The target was coenzyme PQQ synthesis protein D (PqqD) from Desulfocapsa sulfexigens.

Target sequence: MIIKTQVYKLSKDVLRQEIDGETVLLDMKSENYFGLNDVGSHVLEMLQDGSNLDSLVSHLLSIYEIGKQQLEIDITELLQQLLDAGLISPS

Starting nanobody, numbered sequentially along the chain: QVQLQESGGGLVQAGGSLRLTCALSERIDNFKLVGWFRQPPGKEREFVASLRPSSGSTHYTDSVKGRFTISRDNAENTLYLQMNSLKTEDTAVYYCAALQRSSPDSHLAYFYWGQGTQVTVSS

This is the structural model for those sequences.
């Protein structure tokens, strides 16, 4: 469950690389690989040092032409997917 | 469910050649990226080569440039890796991989993987 003010951080066991412009994540513990879309890549950059939902949404509103409510839904879903996959953790 | 199956691995002397084949259960054009990774003994899986179906563009890790060629046969849903001038350091399990296209409902996409095929290069 994603909490708006909870800081989340990229797991230390996750490596990031670029392959032909695609952001690819390797979870070294599970050896699973994941791709991210453009939104996911921006979120990931912010999660390296830790960020919460409110900060992510505030930053991404300056980049994307999307309503705040829809962006909050999209980023919440993304954070939940990352959390479920073990790629981020509460910090 | 997307399935990938590699074949063509084996034992080969240094300087030799092998051609790896990956049979995909669906059209290569359905994927954002297809490619080959390898896992050398005692090391993590590493990128080897990729092909972007939409453009036909290819990319290679530096250690294989000029020796390896990725290609495809769309009619047969098949991806290839031609490996020439093989070196002992090319010894690894080779994996075929395919990255699914992004969907509006998900920001996180899975790679689909084959079971791997062993390539052993002897001196």
């Amino acid at each position: 469950m994603i909490i708006k003010t909870q800081v989340y951080k990229l797991s230390k066991d996750v490596l990031r690389q670029e392959i032909d412009g695609e952001t690819v994540l390797l979870d070294m513990k599970s050896e699973n690989y994941f791709g991210l879309n453009d939104v996911g890549s921006h979120v990931l950059e912010m999660l390296q040092d830790g960020s919460n939902l409110d900060s992510l949404v505030s930053h991404l509103l300056s980049i994307y032409e999307i309503g705040k409510q829809q962006l909050e839904i999209d980023i919440t879903e993304l954070l939940q997917q990352l959390l479920d996959a073990g790629l981020i953790s509460p910090s | 469910q997307v399935q990938l199956q590699e074949s063509g691995g084996g034992l080969v002397q240094a300087g030799g050649s092998l051609r790896l084949t990956c049979a995909l259960s669906e059209r290569i054009d359905n994927f954002k990226l297809v490619g080959w990774f390898r896992q050398p003994p005692g090391k993590e899986r590493e990128f080897v080569a990729s092909l972007r179906p939409s453009s036909g563009s290819t990319h290679y890790t530096d250690s294989v440039k000029g020796r390896f060629t990725i290609s495809r046969d769309n009619a047969e849903n098949t991806l290839y890796l031609q490996m020439n001038s093989l070196k002992t350091e090319d010894t690894a399990v080779y994996y075929c991989a395919a990255l699914q296209r992004s969907s509006p409902d998900s920001h996180l996409a899975y790679f689909y993987w084959g079971q791997g095929t062993q390539v052993t290069v002897s001196s």

All structures and outcomes here were computed, and none was measured in an experiment.

The first design changed A to E at position 109, in the nanobody's CDR3, and gave a predicted gain. Glutamate kept alanine's backbone hydrogen bond with target G35 and added packing against G35 and N37. That extra contact may have outweighed the cost of bringing a negative charge near target E22. The mutation became part of the parent sequence.

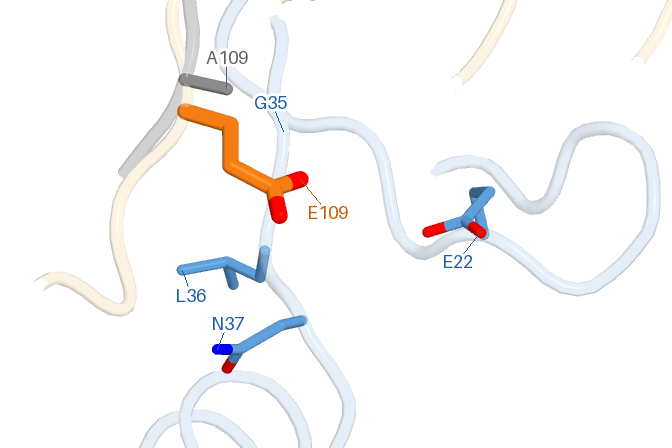
A to E at position 109, with the old side chain in gray, the new one in orange, and target E22, G35, L36 and N37 in blue. The close-ups each come from a single predicted structure, whose polar contacts are dashed; a bond that most other predictions lack is treated as absent in the text.

Pairing S to D at position 54 in CDR2 with P to E at position 104 in CDR3 led to a predicted loss. Neither site had a steady contact with the target before or after. Elsewhere, binder S57 lost its hydrogen bond to target D20, and binder E44 came near the similarly charged target E31. Either shift could have contributed.

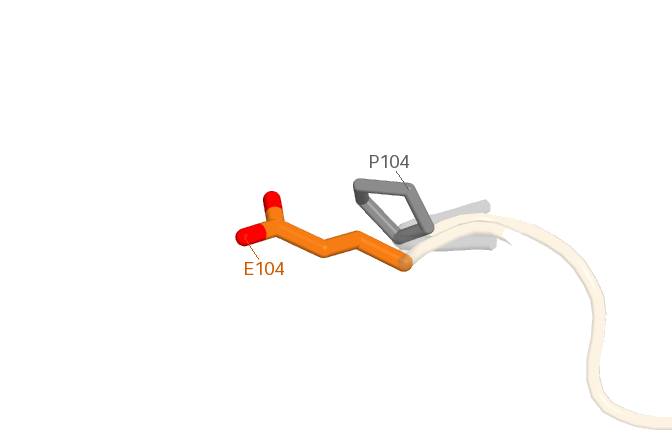
P to E at position 104, with no target residue close enough to show.

S to D at position 54, this time with S to G at position 103 in CDR3, was also a predicted loss. Again, neither position engaged the target. Target D20, however, lost its salt bridge with binder R52 and its hydrogen bond with binder S57, suggesting an indirect cost.

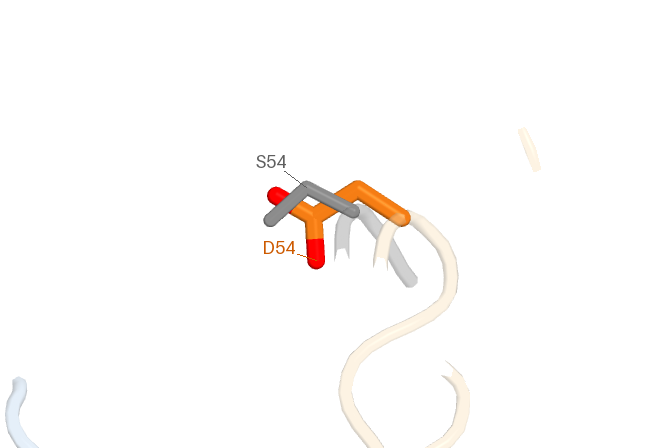
S to D at position 54, with no target residue within drawing range.

On its own, S to D at position 54 produced a predicted loss, so it could have accounted for the two preceding results. The aspartate made no steady contact. Binder H107 lost touch with target D74 while new packing appeared around target I19 and D20, a mixture that offered no clear explanation.

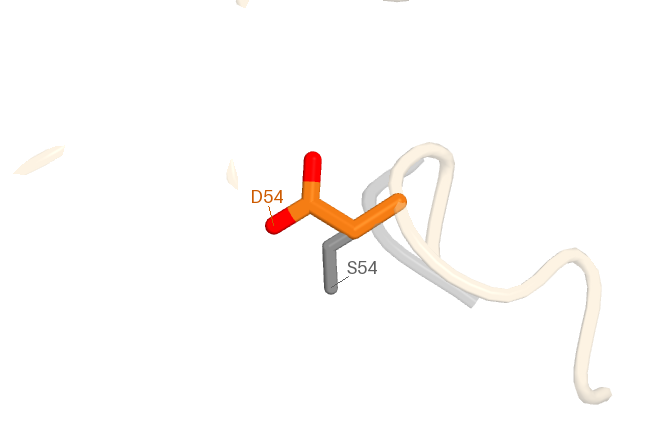
S to D at position 54, with no target residue nearby to draw.

Changing Y to V at position 110 in CDR3 brought a predicted loss. Tyrosine had rested against target F34, whereas valine found no lasting partner. The short, branched side chain probably could not reach the aromatic ring, and the parent sequence kept its tyrosine.

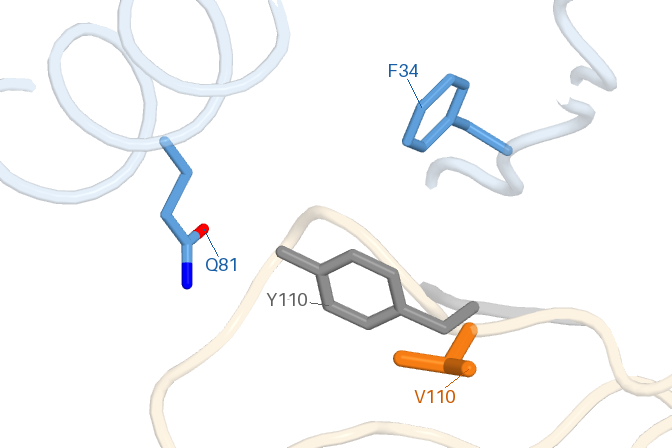
Y to V at position 110, beside target F34 and Q81.

Two CDR3 mutations, S to P at position 102 and S to I at position 106, together earned a predicted gain. Both serines had brushed target N37, and S106 had also grazed target Q81. Proline made no steady contact, and isoleucine kept only the light touch on Q81.

The bigger changes were next door. Binder H107 gave up its hydrogen bonds and packing with target N37 and gained both kinds of contact with E77 on a target helix. Binder D105 also formed a backbone hydrogen bond to target Q81. Proline and isoleucine restrict the backbone more than serine does, so the pair may have settled the loop against that helix. Both were carried forward, with their separate effects unknown.

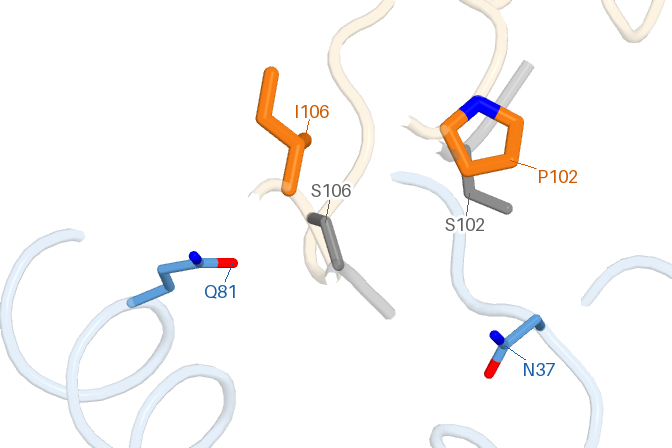
S to I at position 106 and S to P at position 102, with target N37 and Q81.

Swapping L to I at position 108 in CDR3 resulted in a predicted loss. Leucine had nestled among target F34, L36, Q81, L82 and L87, a mostly hydrophobic patch. Isoleucine kept the backbone hydrogen bond to Q81 but no longer reached L36 or L87, and the new links from binder D105 and H107 to the helix disappeared. Because the two side chains are the same size, the likely problem was shape: isoleucine branches closer to the backbone.

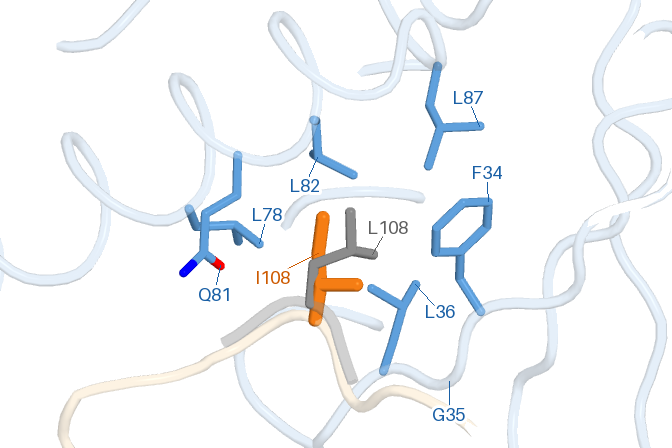
L to I at position 108, among target residues including F34, L36, Q81, L82 and L87.

The next design combined D to S at position 29 in CDR1 with S to G at position 103, for a predicted gain. Neither site held a steady target contact in either form. Binder F111 gained a backbone hydrogen bond with target Y33, and binder H107 settled against target Q81, although the bond from binder S57 to target D20 was lost. An indirect adjustment of the loops seemed plausible, but neither mutation could be credited alone. Both joined the parent sequence.

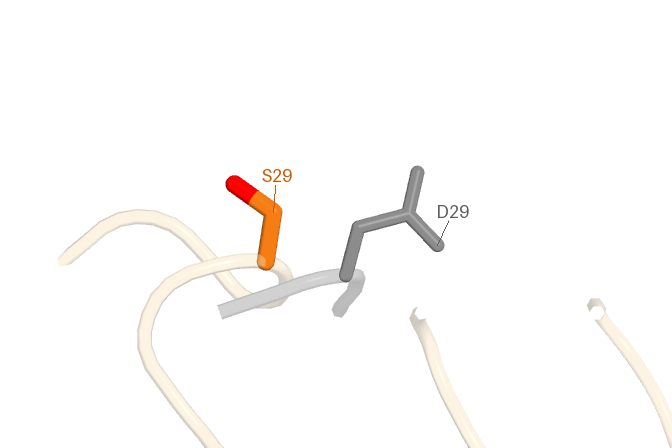
D to S at position 29, with no target residue near enough to appear.

H to K at position 59 in CDR2, together with Y to F at position 110, caused a large predicted loss. In the parent, the histidine lay against target D20 and the tyrosine against target F34. The mutant could not be placed reliably on the target, leaving no new contacts to interpret and no way to divide the blame.

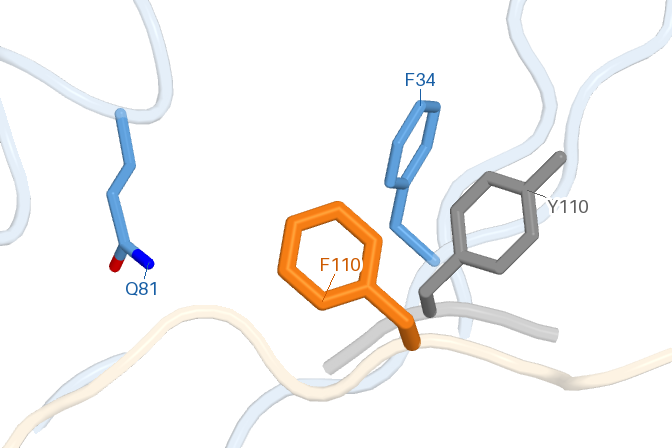
Y to F at position 110, with target F34 and Q81.

S to D at position 54 was then tried on the updated parent sequence and yielded a predicted gain. The residue still had no steady partner, but binder S50 now met target D20, and binder L99 met target E22. The same mutation had been unfavorable earlier, so its effect apparently depended on the mutations acquired since, though the contacts did not reveal why. This time it was kept.

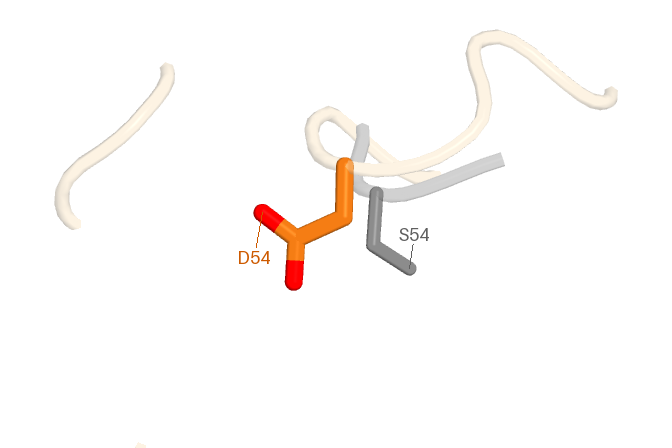
S to D at position 54, too far from the target for any of its residues to be drawn.

A design with L to F at position 108 and F to W at position 111, both in CDR3, suffered a large predicted loss. Leucine had occupied the hydrophobic patch, while phenylalanine had contacted target V24, Y33 and F34. No trustworthy complex emerged with the replacements. Both were bulkier, so crowding at either site was a possible cause.

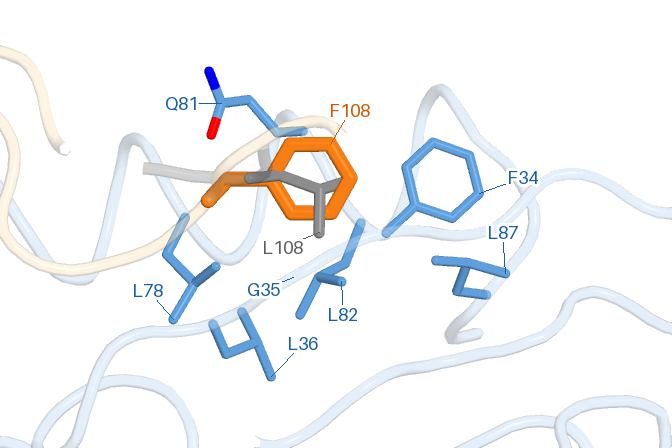
L to F at position 108, surrounded by target residues including F34, L36, L82 and L87.

Going from E to S at position 109 gave a predicted loss. Serine preserved the backbone hydrogen bond and packing with target G35, and it removed the like-charge pairing with target E22. The contacts therefore did not explain why glutamate fared better, but it stayed in the parent sequence.

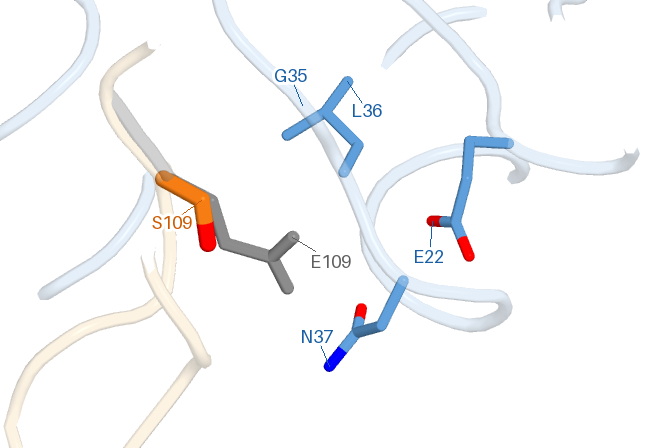
E to S at position 109, near target E22, G35, L36 and N37.

With S to A at position 50 in CDR2 and L to F at position 108, the predicted loss was large. The serine had been hydrogen bonded to target D20, which an alanine side chain cannot do, and phenylalanine may have fitted poorly into leucine's space. Without a dependable model of the complex, both explanations remained inferences.

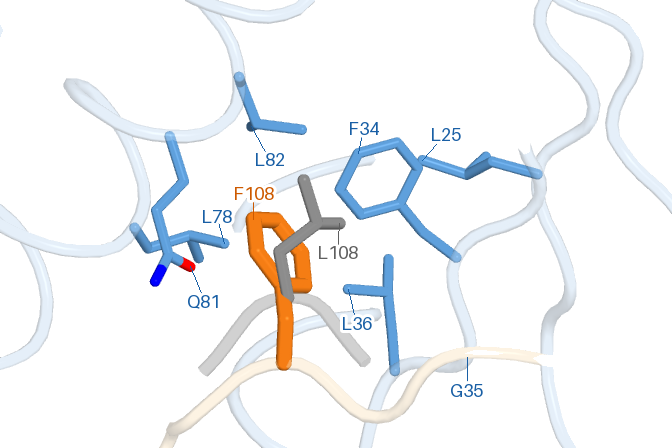
L to F at position 108, with target residues including L25, F34, L36, L78 and L82.

Combining I to S at position 106 with E to G at position 109 also led to a large predicted loss. Isoleucine had only skimmed target Q81, while glutamate had been joined to target G35 through the backbone. The mutant's position on the target was uncertain. Serine and glycine both allow more motion, so they may have loosened the loop on either side of binder H107 and L108.

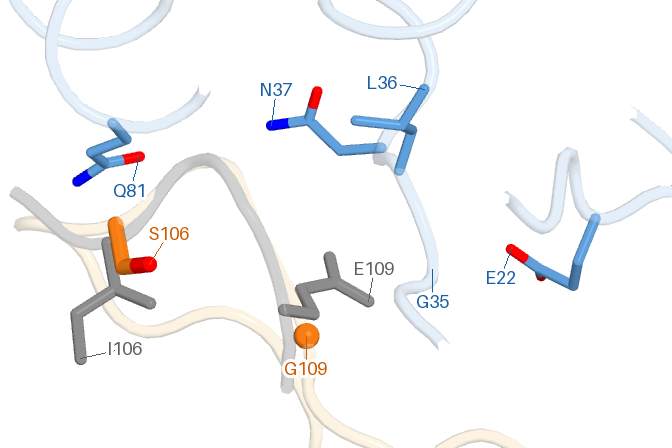
E to G at position 109 and I to S at position 106, with target E22, G35, L36, N37 and Q81.

H to Y at position 107 in CDR3 and Y to L at position 110 came out as a large predicted loss. Histidine had lain along target D74, E77, L78 and Q81, with a hydrogen bond to E77, and tyrosine had covered target F34. No reliable arrangement was found for the new pair. Either the larger ring at 107 or the missing ring at 110 could have been responsible.

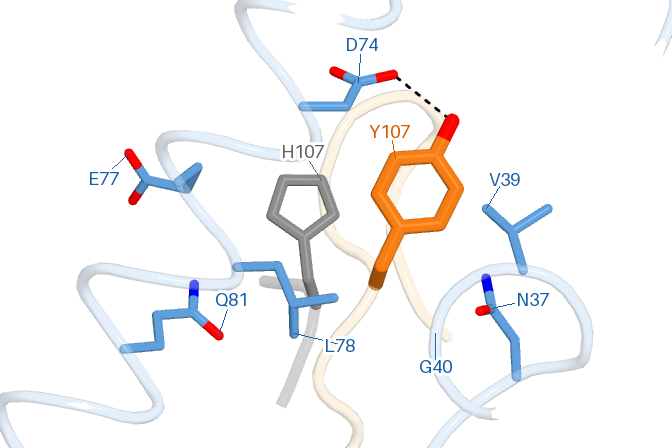
H to Y at position 107, with target residues including N37, D74, E77, L78 and Q81.

Mutating I to Q at position 106 and L to Y at position 108 produced a large predicted loss, again without a credible bound structure. Isoleucine's contact with target Q81 had been marginal, whereas leucine had sat among the target's hydrophobic side chains. A bigger, more polar tyrosine plausibly suited that patch badly, although the glutamine could have contributed too.

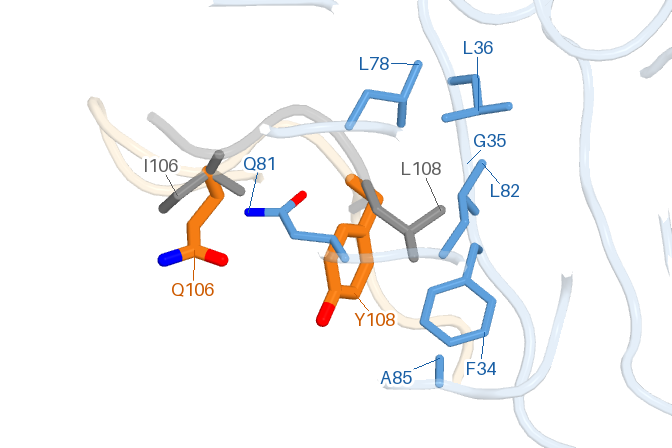
L to Y at position 108 and I to Q at position 106, with target residues including F34, L36, Q81, L82 and A85.

Changing L to G at position 33 in CDR1 meant a predicted loss. Leucine had leaned on target D20, and glycine, with no side chain, made no steady contact. Binder S50 also lost its hold on D20, and binder L99 parted from target E22. The leucine thus seemed to support its neighbors around these acidic residues, and it was retained.

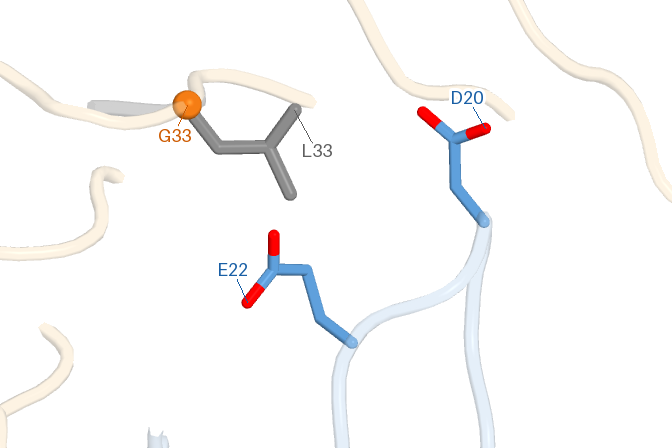
L to G at position 33, beside target D20 and E22.

The best design overall showed a large predicted gain over the starting nanobody and had a confidently modelled interface. It carried D to S at position 29, S to D at position 54, S to P at position 102, S to G at position 103, S to I at position 106 and A to E at position 109.

Its sequence was: QVQLQESGGGLVQAGGSLRLTCALSERISNFKLVGWFRQPPGKEREFVASLRPDSGSTHYTDSVKGRFTISRDNAENTLYLQMNSLKTEDTAVYYCAALQRPGPDIHLEYFYWGQGTQVTVSS

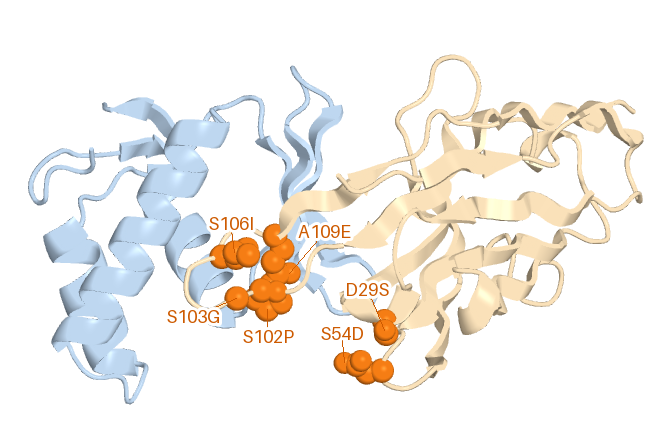
The whole final complex, with the target in pale blue, the binder in pale orange and the side chains that differ from the start as orange spheres.

For this target, the predictions favored an interface carried by binder positions 107 to 111. Histidine at 107 followed the target helix and hydrogen bonded to E77. Leucine at 108 fitted the patch around target F34, L36, L82 and L87. Glutamate at 109 outperformed alanine and serine despite the nearby negative charge. Aromatic residues at 110 and 111 covered target F34 and Y33, while the backbone at 109 and 111 paired with that target strand.

Around this core, the favored design met target D20 and E22 with positive K32 and R52, a hydrogen bond from S50, and packing from L33, H59 and L99. Its framework residues F37 and F47 lay against target I19, and its R45 and W113 against target Y33, though those were never varied.

The predictions argued against shrinking binder positions 33 or 110 and against even reshaping the leucine at 108. Every design with a larger aromatic residue at 107, 108 or 111 fared much worse, though always as part of a double mutation. Most predicted gains instead came from loop positions with little or no target contact, where a mutation's value could depend on the rest of the sequence.